Interviewer: How does a small protein grip a surface where oily side chains lie among charged ones, when burying a charge means stripping away its water? Our case is the ubiquitin-like-conjugating enzyme ATG10 from Saccharomyces, with a 64-residue minibinder.

The target is: MIPYQEWHSQLQSLYDSQIFHNWALCQDVHLNDEKDGLLLRLIPTRQLQKNTERIENKLLNHIELYLTYSKVYNEPLLLLRIWEEKSIDGIPMTKLMLPTDIESLLDVQGKFQLGLDTIINLEGSVWYSFHPCDTSCIVGDQAEFMSTYLRRWVSIFIFSWLGYEDS

The starting binder is: MDEEVKKAVKAFKEYLKKEGREGEKEISPREFARFLNENKDKGLKVDEKDFDFFYAKAKKFFLQ

A model of the two together, with the target as the first chain:
């Protein structure tokens, strides 16, 4: 667990560090008005593209991540949307990837427990949430390590499956 | 770092063997991070800024 004030402080510090702006996959970084939510727009890696095509015969267009805070669990909350490329009668289009396709893709990259919650907090849009029930065991929330909690969380839940490389 | 990663991968393979899972071909980043955190007092320590690099190398050594 992480208290909200620590979340807010560490998110601001992480944003100010430019780590997301310098991330090669990241095309857009937006901190919300309250400075406690972060929207990332990513272009998928070649390896993720190859895995998606092999498994689902689909082409990824881009990935959106919304990093926010759960006051119910006192933990970071990761929301996900994946947009795929599709051709309809020769016309290229993007569409939101279906939940079952997202689950299949995530099984290949590592096991995430896909949440059932739909969060309509960004322009009435549907997002898929992850609710890891053992975050404290995975990240570690001991007081002597609390100051690095969010950086470790981001490394484990975001960078490890998408890959981090400076631009 | 390579020797630290090899030590961690060896310990993780022993953990999987005890769980009856020694045939698995991939390492979950969630499970590996939990394993490292639960065993940090046994010399399986990872600098916070390096987990993503540590994990990337662990995946390679795991298949060896």
């Amino acid at each position: 667990m992480i208290p909200y004030q620590e979340w807010h402080s560490q998110l601001q510090s992480l944003y100010d560090s430019q780590i997301f702006h310098n991330w090669a996959l990241c095309q857009d970084v937006h901190l919300n008005d309250e400075k406690d939510g972060l929207l990332l727009r990513l272009i998928p890696t070649r390896q993720l593209q190859k895995n998606t095509e092999r498994i689902e015969n689909k082409l990824l267009n881009h990935i959106e991540l919304y990093l926010t805070y759960s006051k119910v669990y006192n933990e970071p909350l990761l929301l996900l949307r994946i947009w795929e490329e599709k051709s309809i009668d020769g016309i290229p289009m993007t569409k939101l990837m279906l939940p079952t396709d997202i689950e299949s893709l995530l099984d290949v990259q590592g096991k995430f427990q896909l949440g059932l919650d739909t969060i309509i907090n960004l322009e009435g849009s549907v997002w898929y949430s992850f609710h890891p029930c053992d975050t404290s065991c995975i990240v570690g929330d001991q007081a002597e390590f609390m100051s690095t909690y969010l950086r470790r969380w981001v490394s484990i839940f975001i960078f490890s499956w998408l890959g981090y490389e400076d631009s | 770092m390579d020797e630290e990663v090899k030590k961690a991968v060896k310990a993780f393979k022993e953990y999987l063997k005890k769980e009856g899972r020694e045939g698995e071909k991939e390492i979950s980043p969630r499970e590996f991070a939990r394993f490292l955190n639960e065993n940090k007092d046994k010399g399986l320590k990872v600098d916070e800024k390096d987990f993503d690099f540590f994990y990337a190398k662990a995946k390679k050594f795991f298949l060896q």

Designer: Each round makes substitutions in the template, the best binder so far. All structures and changes in binding here are computed predictions, not measurements.

Interviewer: What does N37M do in the binder's second helix?

Designer: The starting binder has no reliable placement on the target, so N37's partners are unknown. Predicted binding stays about the same. The methionine variant cannot be placed reliably either, and N37 stays.

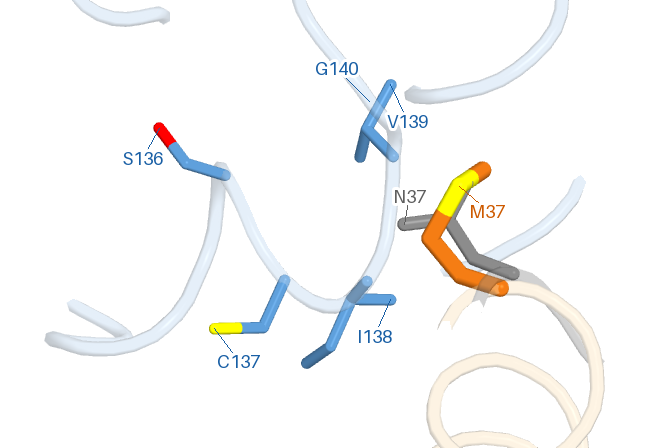
N37M near target C137, I138 and V139, with the old side chain gray, the new one orange and target residues blue. Each close-up shows one of several predicted models, with close polar atoms joined by dashes; the text goes by what most predictions agree on, which may be fewer bonds.

Interviewer: And R34K, in the same helix?

Designer: R34 likewise has no assignable contacts. Lysine is predicted to weaken binding, although it keeps the positive charge. Without a trustworthy complex, the cause is unclear.

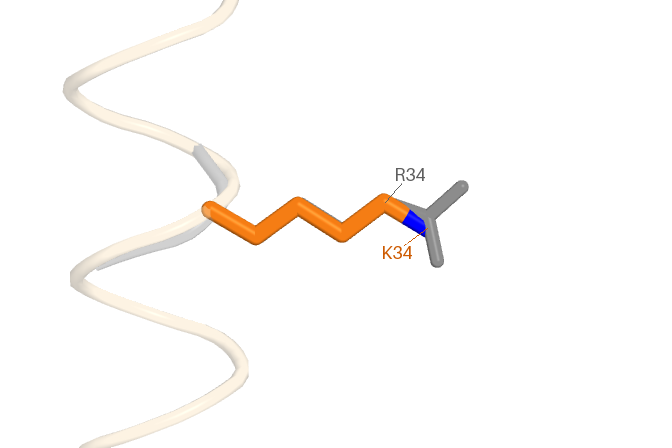
R34K, with the old binder laid onto the new pose and no target residue close enough to draw.

Interviewer: What about S28Y, in a binder loop?

Designer: The serine's partners are also unknown. Tyrosine leaves predicted binding essentially unchanged and the placement still uncertain, so S28 stays.

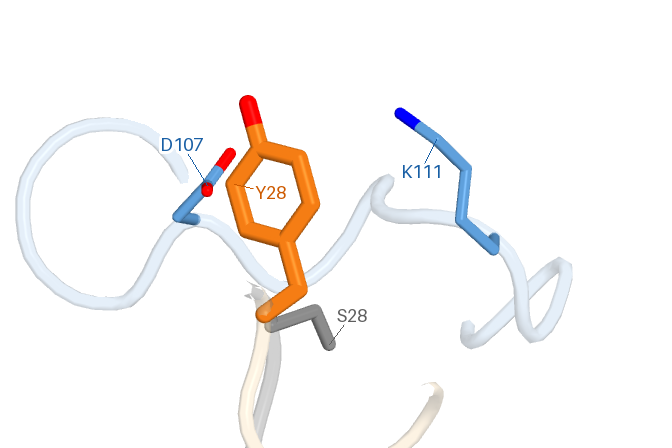
S28Y near target D107 and K111.

Interviewer: How does F53K fare in the third helix?

Designer: F53 has no dependable contacts to describe. The substitution is predicted to strengthen binding, and it enters the template. The binder now has a credible placement, although K53 lies near target R151, another positive charge. That contact does not explain the gain.

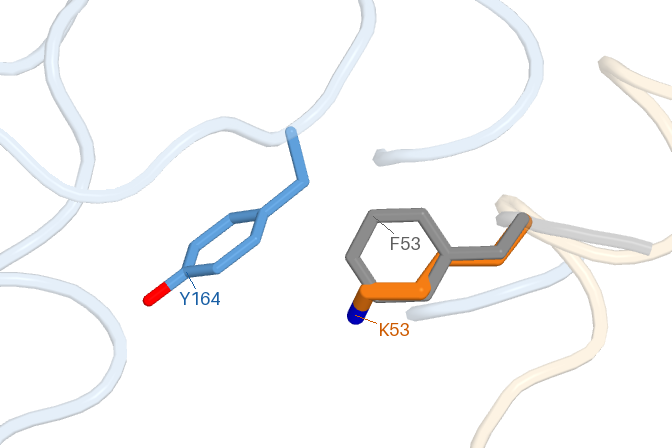
F53K near target Y164.

Interviewer: Back in the second helix, what about R30Y?

Designer: R30 rests against target F112 and I138. Tyrosine is predicted to strengthen binding and is carried forward. It touches target F112, L114, I156 and F157, while binder S28 leaves target K111. An aromatic ring probably suits this oily patch better than a charged group does.

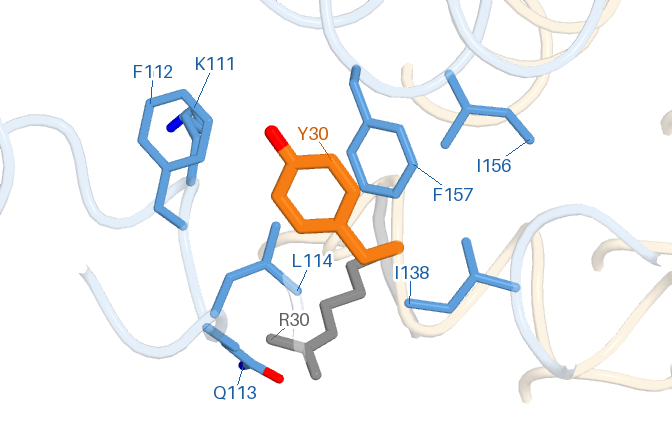
R30Y among target F112, L114, I138, I156 and F157.

Interviewer: And L63K, at the end of the third helix?

Designer: L63 makes no lasting contact with the target. Predicted binding hardly moves. Lysine makes none either, which probably explains the indifference, and L63 stays.

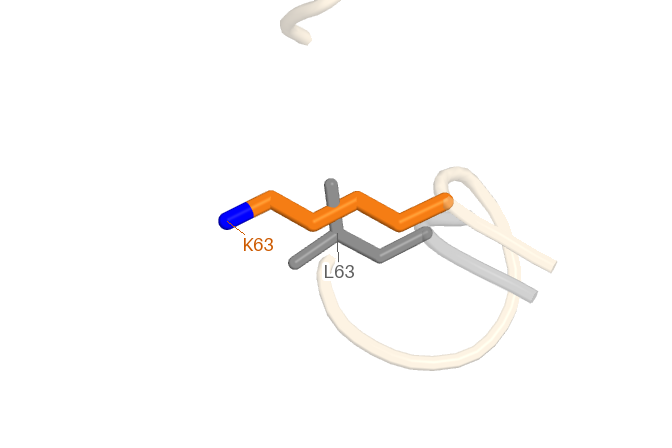
L63K, with no target residue close enough to draw.

Interviewer: What happens with A33V in the second helix?

Designer: A33 sits against target I156. Valine is predicted to weaken binding sharply. It touches target I138 as well, and binder S28 and P29 gain contacts, but binder R34 loses its packing against target C137 and I138, and binder F51 against target S155. The branched side chain may crowd its neighbors out of position.

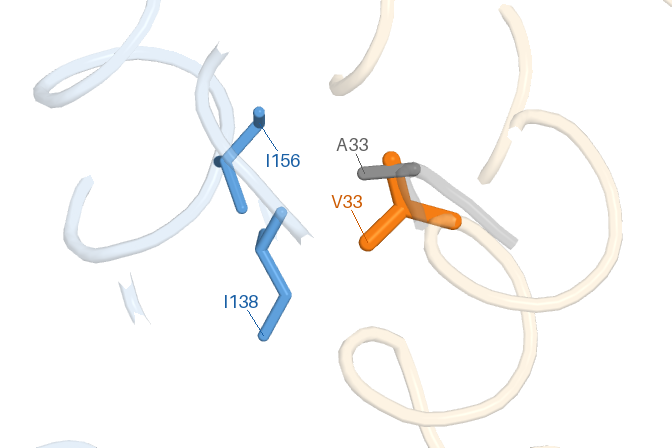
A33V beside target I138 and I156.

Interviewer: What about R34V?

Designer: In this template, R34 forms a salt bridge with target D134 and lies against C137 and I138. Valine is predicted to weaken binding greatly, and the placement becomes uncertain. Losing the charge pair is a plausible cause.

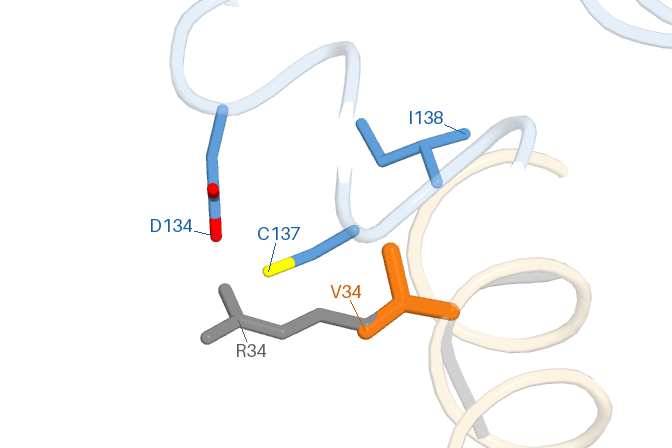
R34V laid onto the earlier pose, near target D134, C137 and I138.

Interviewer: How does A33I compare with the template?

Designer: The alanine's partner is again target I156. Isoleucine is predicted to weaken binding. It adds target I138, and hydrogen bonds appear elsewhere, but binder R34 and F51 lose the same packing as with valine. Crowding fits both variants, though size alone cannot explain why the larger isoleucine costs less.

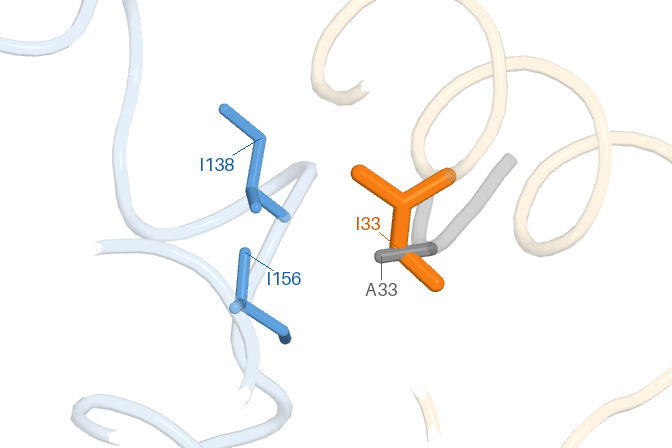
A33I beside target I138 and I156.

Interviewer: And R34A?

Designer: This removes the arginine that meets target D134, C137 and I138. A large weakening of binding is predicted, with no dependable placement. A methyl group presumably replaces neither the reach nor the charge.

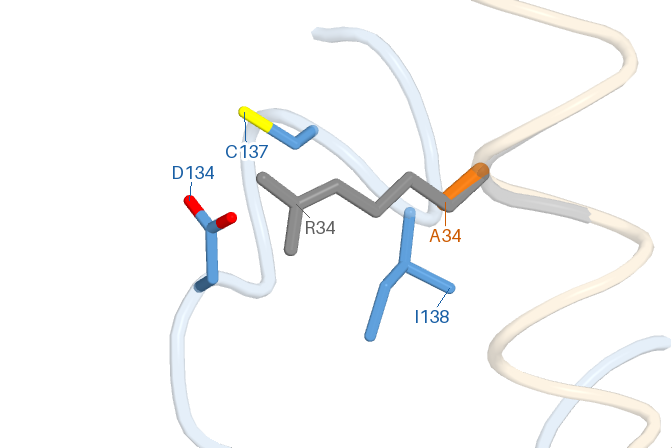
R34A laid onto the earlier pose, near target D134, C137 and I138.

Interviewer: In the third helix, what does D52I do?

Designer: D52 hydrogen-bonds to target S155 through both side chain and backbone, and touches F159. Isoleucine is predicted to weaken binding severely. It contacts target S155, F159 and S160 without either bond, and binder F51 also loses its backbone bond to S155. Oily contact seems a poor exchange for that polar network.

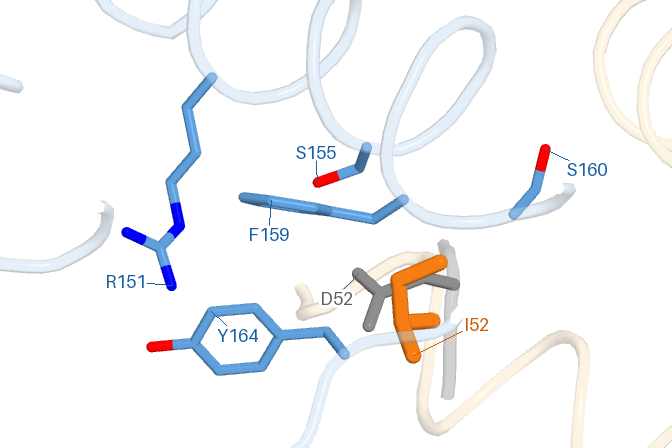
D52I near target S155, F159 and S160.

Interviewer: What comes of R34L?

Designer: The arginine pairs with target D134 and leans on C137 and I138. With leucine, binding is predicted to weaken greatly, and no reliable complex emerges. Hydrocarbon bulk apparently cannot stand in for the salt bridge.

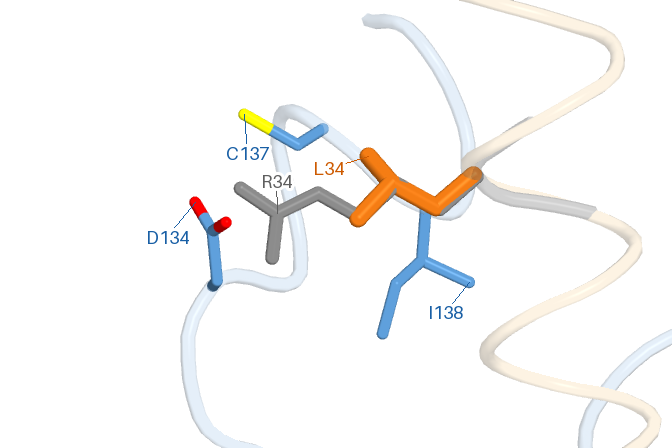
R34L laid onto the earlier pose, near target D134, C137 and I138.

Interviewer: And D52L?

Designer: The aspartate bonds to target S155 and rests on F159. This substitution, too, is predicted to weaken binding sharply. Leucine touches target F159 and Y164, but the S155 bonds from binder positions 51 and 52 disappear, as does the salt bridge from binder E48 to target R152. Both replacements point to the lost S155 bonds as a likely cause.

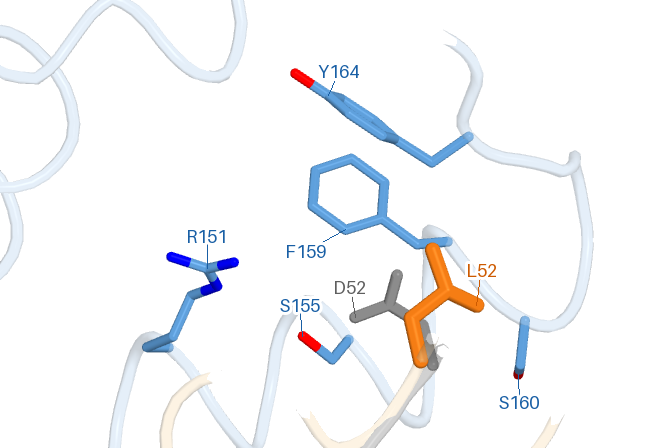
D52L near target S155, F159 and Y164.

Interviewer: What about R34W together with Y55R?

Designer: R34 engages target D134, C137 and I138, while Y55, in the third helix, touches target S160. The pair is predicted to weaken binding greatly and leaves the placement unresolved. The other results at position 34 make tryptophan a suspect, but this round cannot separate the two substitutions.

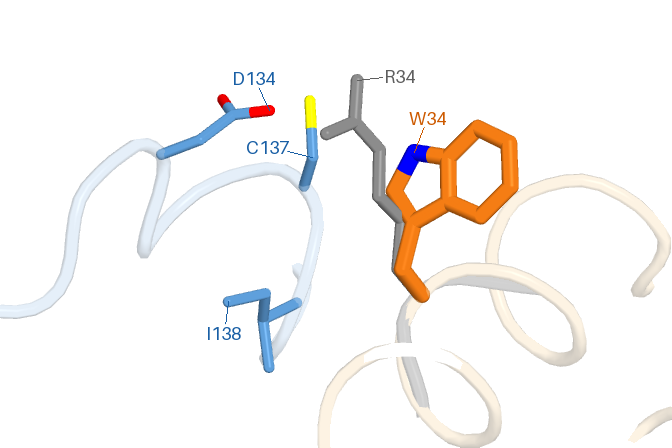
R34W laid onto the earlier pose, near target D134, C137 and I138.

Interviewer: And E26H with Y30F?

Designer: E26, in a loop, has no regular partner, and Y30 touches target F112, L114, I156 and F157. Predicted binding is about level, so neither substitution is kept. H26 hydrogen-bonds to target D107, and F30 meets target V108, L114, F130, I156 and F157. The ring may matter more than its hydroxyl, though the two changes could offset each other.

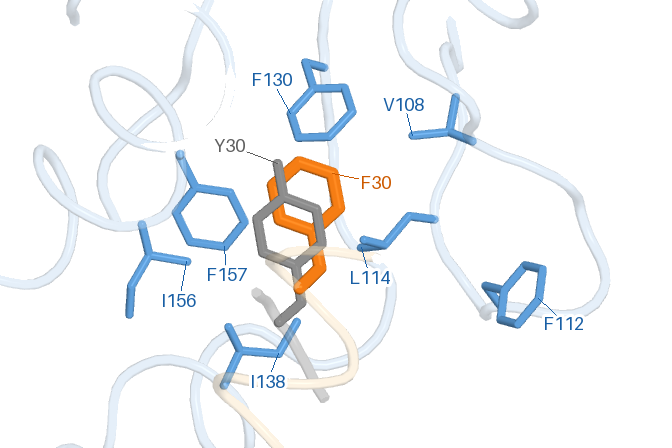
Y30F among target V108, F112, L114, F130, I156 and F157.

Interviewer: What does R34P do?

Designer: The arginine's partners remain target D134, C137 and I138. Proline is predicted to weaken binding severely, with no credible placement. Besides removing the charge, it may distort the helix, since it lacks a backbone amide hydrogen.

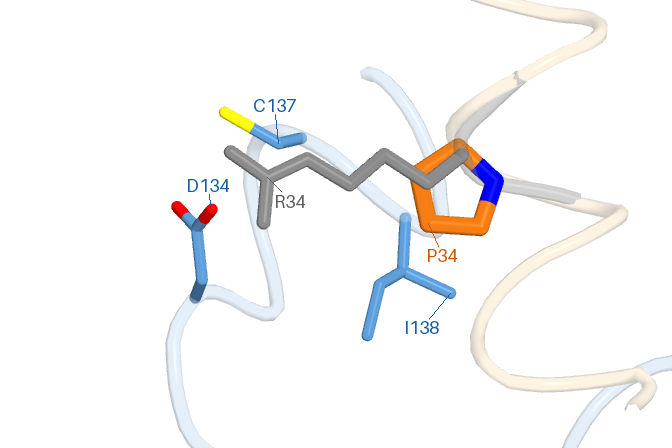
R34P laid onto the earlier pose, near target D134, C137 and I138.

Interviewer: How about D47P with D50N, in the loop before the third helix?

Designer: D47 has no persistent contact, while D50 forms a salt bridge with target R151. Together they are predicted to strengthen binding greatly, and both substitutions join the template. P47 only grazes target R152, and N50 brushes R151 and S155. Elsewhere, binder A33 gains contact with target I138, binder N37 bonds to that residue's backbone, and binder V46 settles against target R152. The salt bridges from binder D50 and E48 are lost. A reshaped or stiffer loop may seat the binder better, but neither substitution can be credited alone.

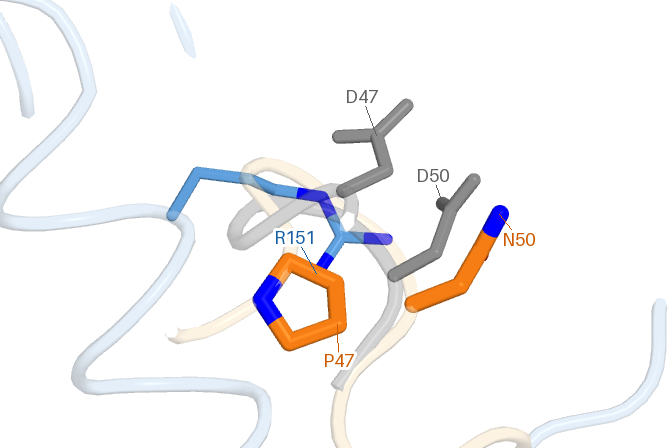
D47P and D50N near target R151.

Interviewer: And R34I on this template?

Designer: R34 still pairs with target D134 and lies against C137 and I138. Isoleucine is predicted to weaken binding greatly. It keeps both packing partners but lacks the salt bridge, and binder A33 loses target I156. That suggests packing alone is insufficient here.

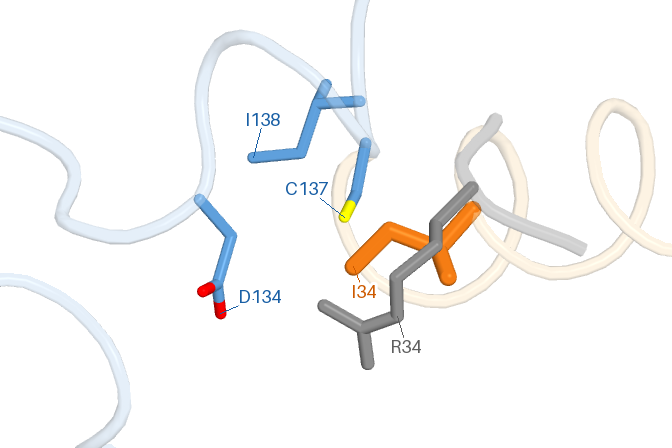
R34I near target D134, C137 and I138.

Interviewer: Which design comes out best overall?

Designer: The one carrying R30Y, D47P, D50N and F53K. Its interface is modelled with confidence, and it is predicted to bind far more strongly than the start.

Its sequence is: MDEEVKKAVKAFKEYLKKEGREGEKEISPYEFARFLNENKDKGLKVPEKNFDKFYAKAKKFFLQ

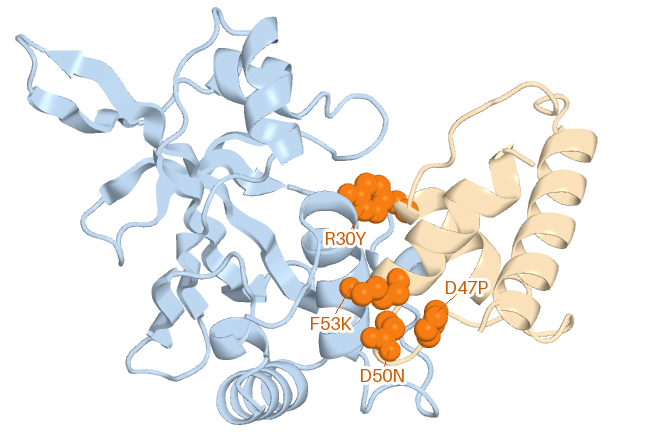
The whole final complex, with the target pale blue, the binder pale orange and side chains that differ from the start as orange spheres.

Interviewer: So what does this target want from a binder?

Designer: Along the binder's second helix, the predictions favor an aromatic ring at 30 against target F112, I156 and F157, a small alanine at 33 against I138 and I156, and arginine at 34 reaching target D134. Even lysine fares worse at 34 in the starting binder, so arginine's shape may matter along with its charge. Binder N37 adds hydrogen bonds to the target backbone at C137 and I138, and binder K40 bonds to target Q142.

Further along, they favor proline at 47 together with asparagine at 50, in a loop whose V46, E48 and K49 meet target R152, T148 and R151, respectively. Binder F51 rests on target S155 and I156. Lysine is preferred to phenylalanine at 53, where it ends up bonding to the backbone of target Y164. Aspartate is favored at 52, although in the final model its clear contact is with target F159 rather than S155.

The predictions argue against branched bulk at 33, replacing arginine at 34, and oily side chains at 52, even where these bring new contacts.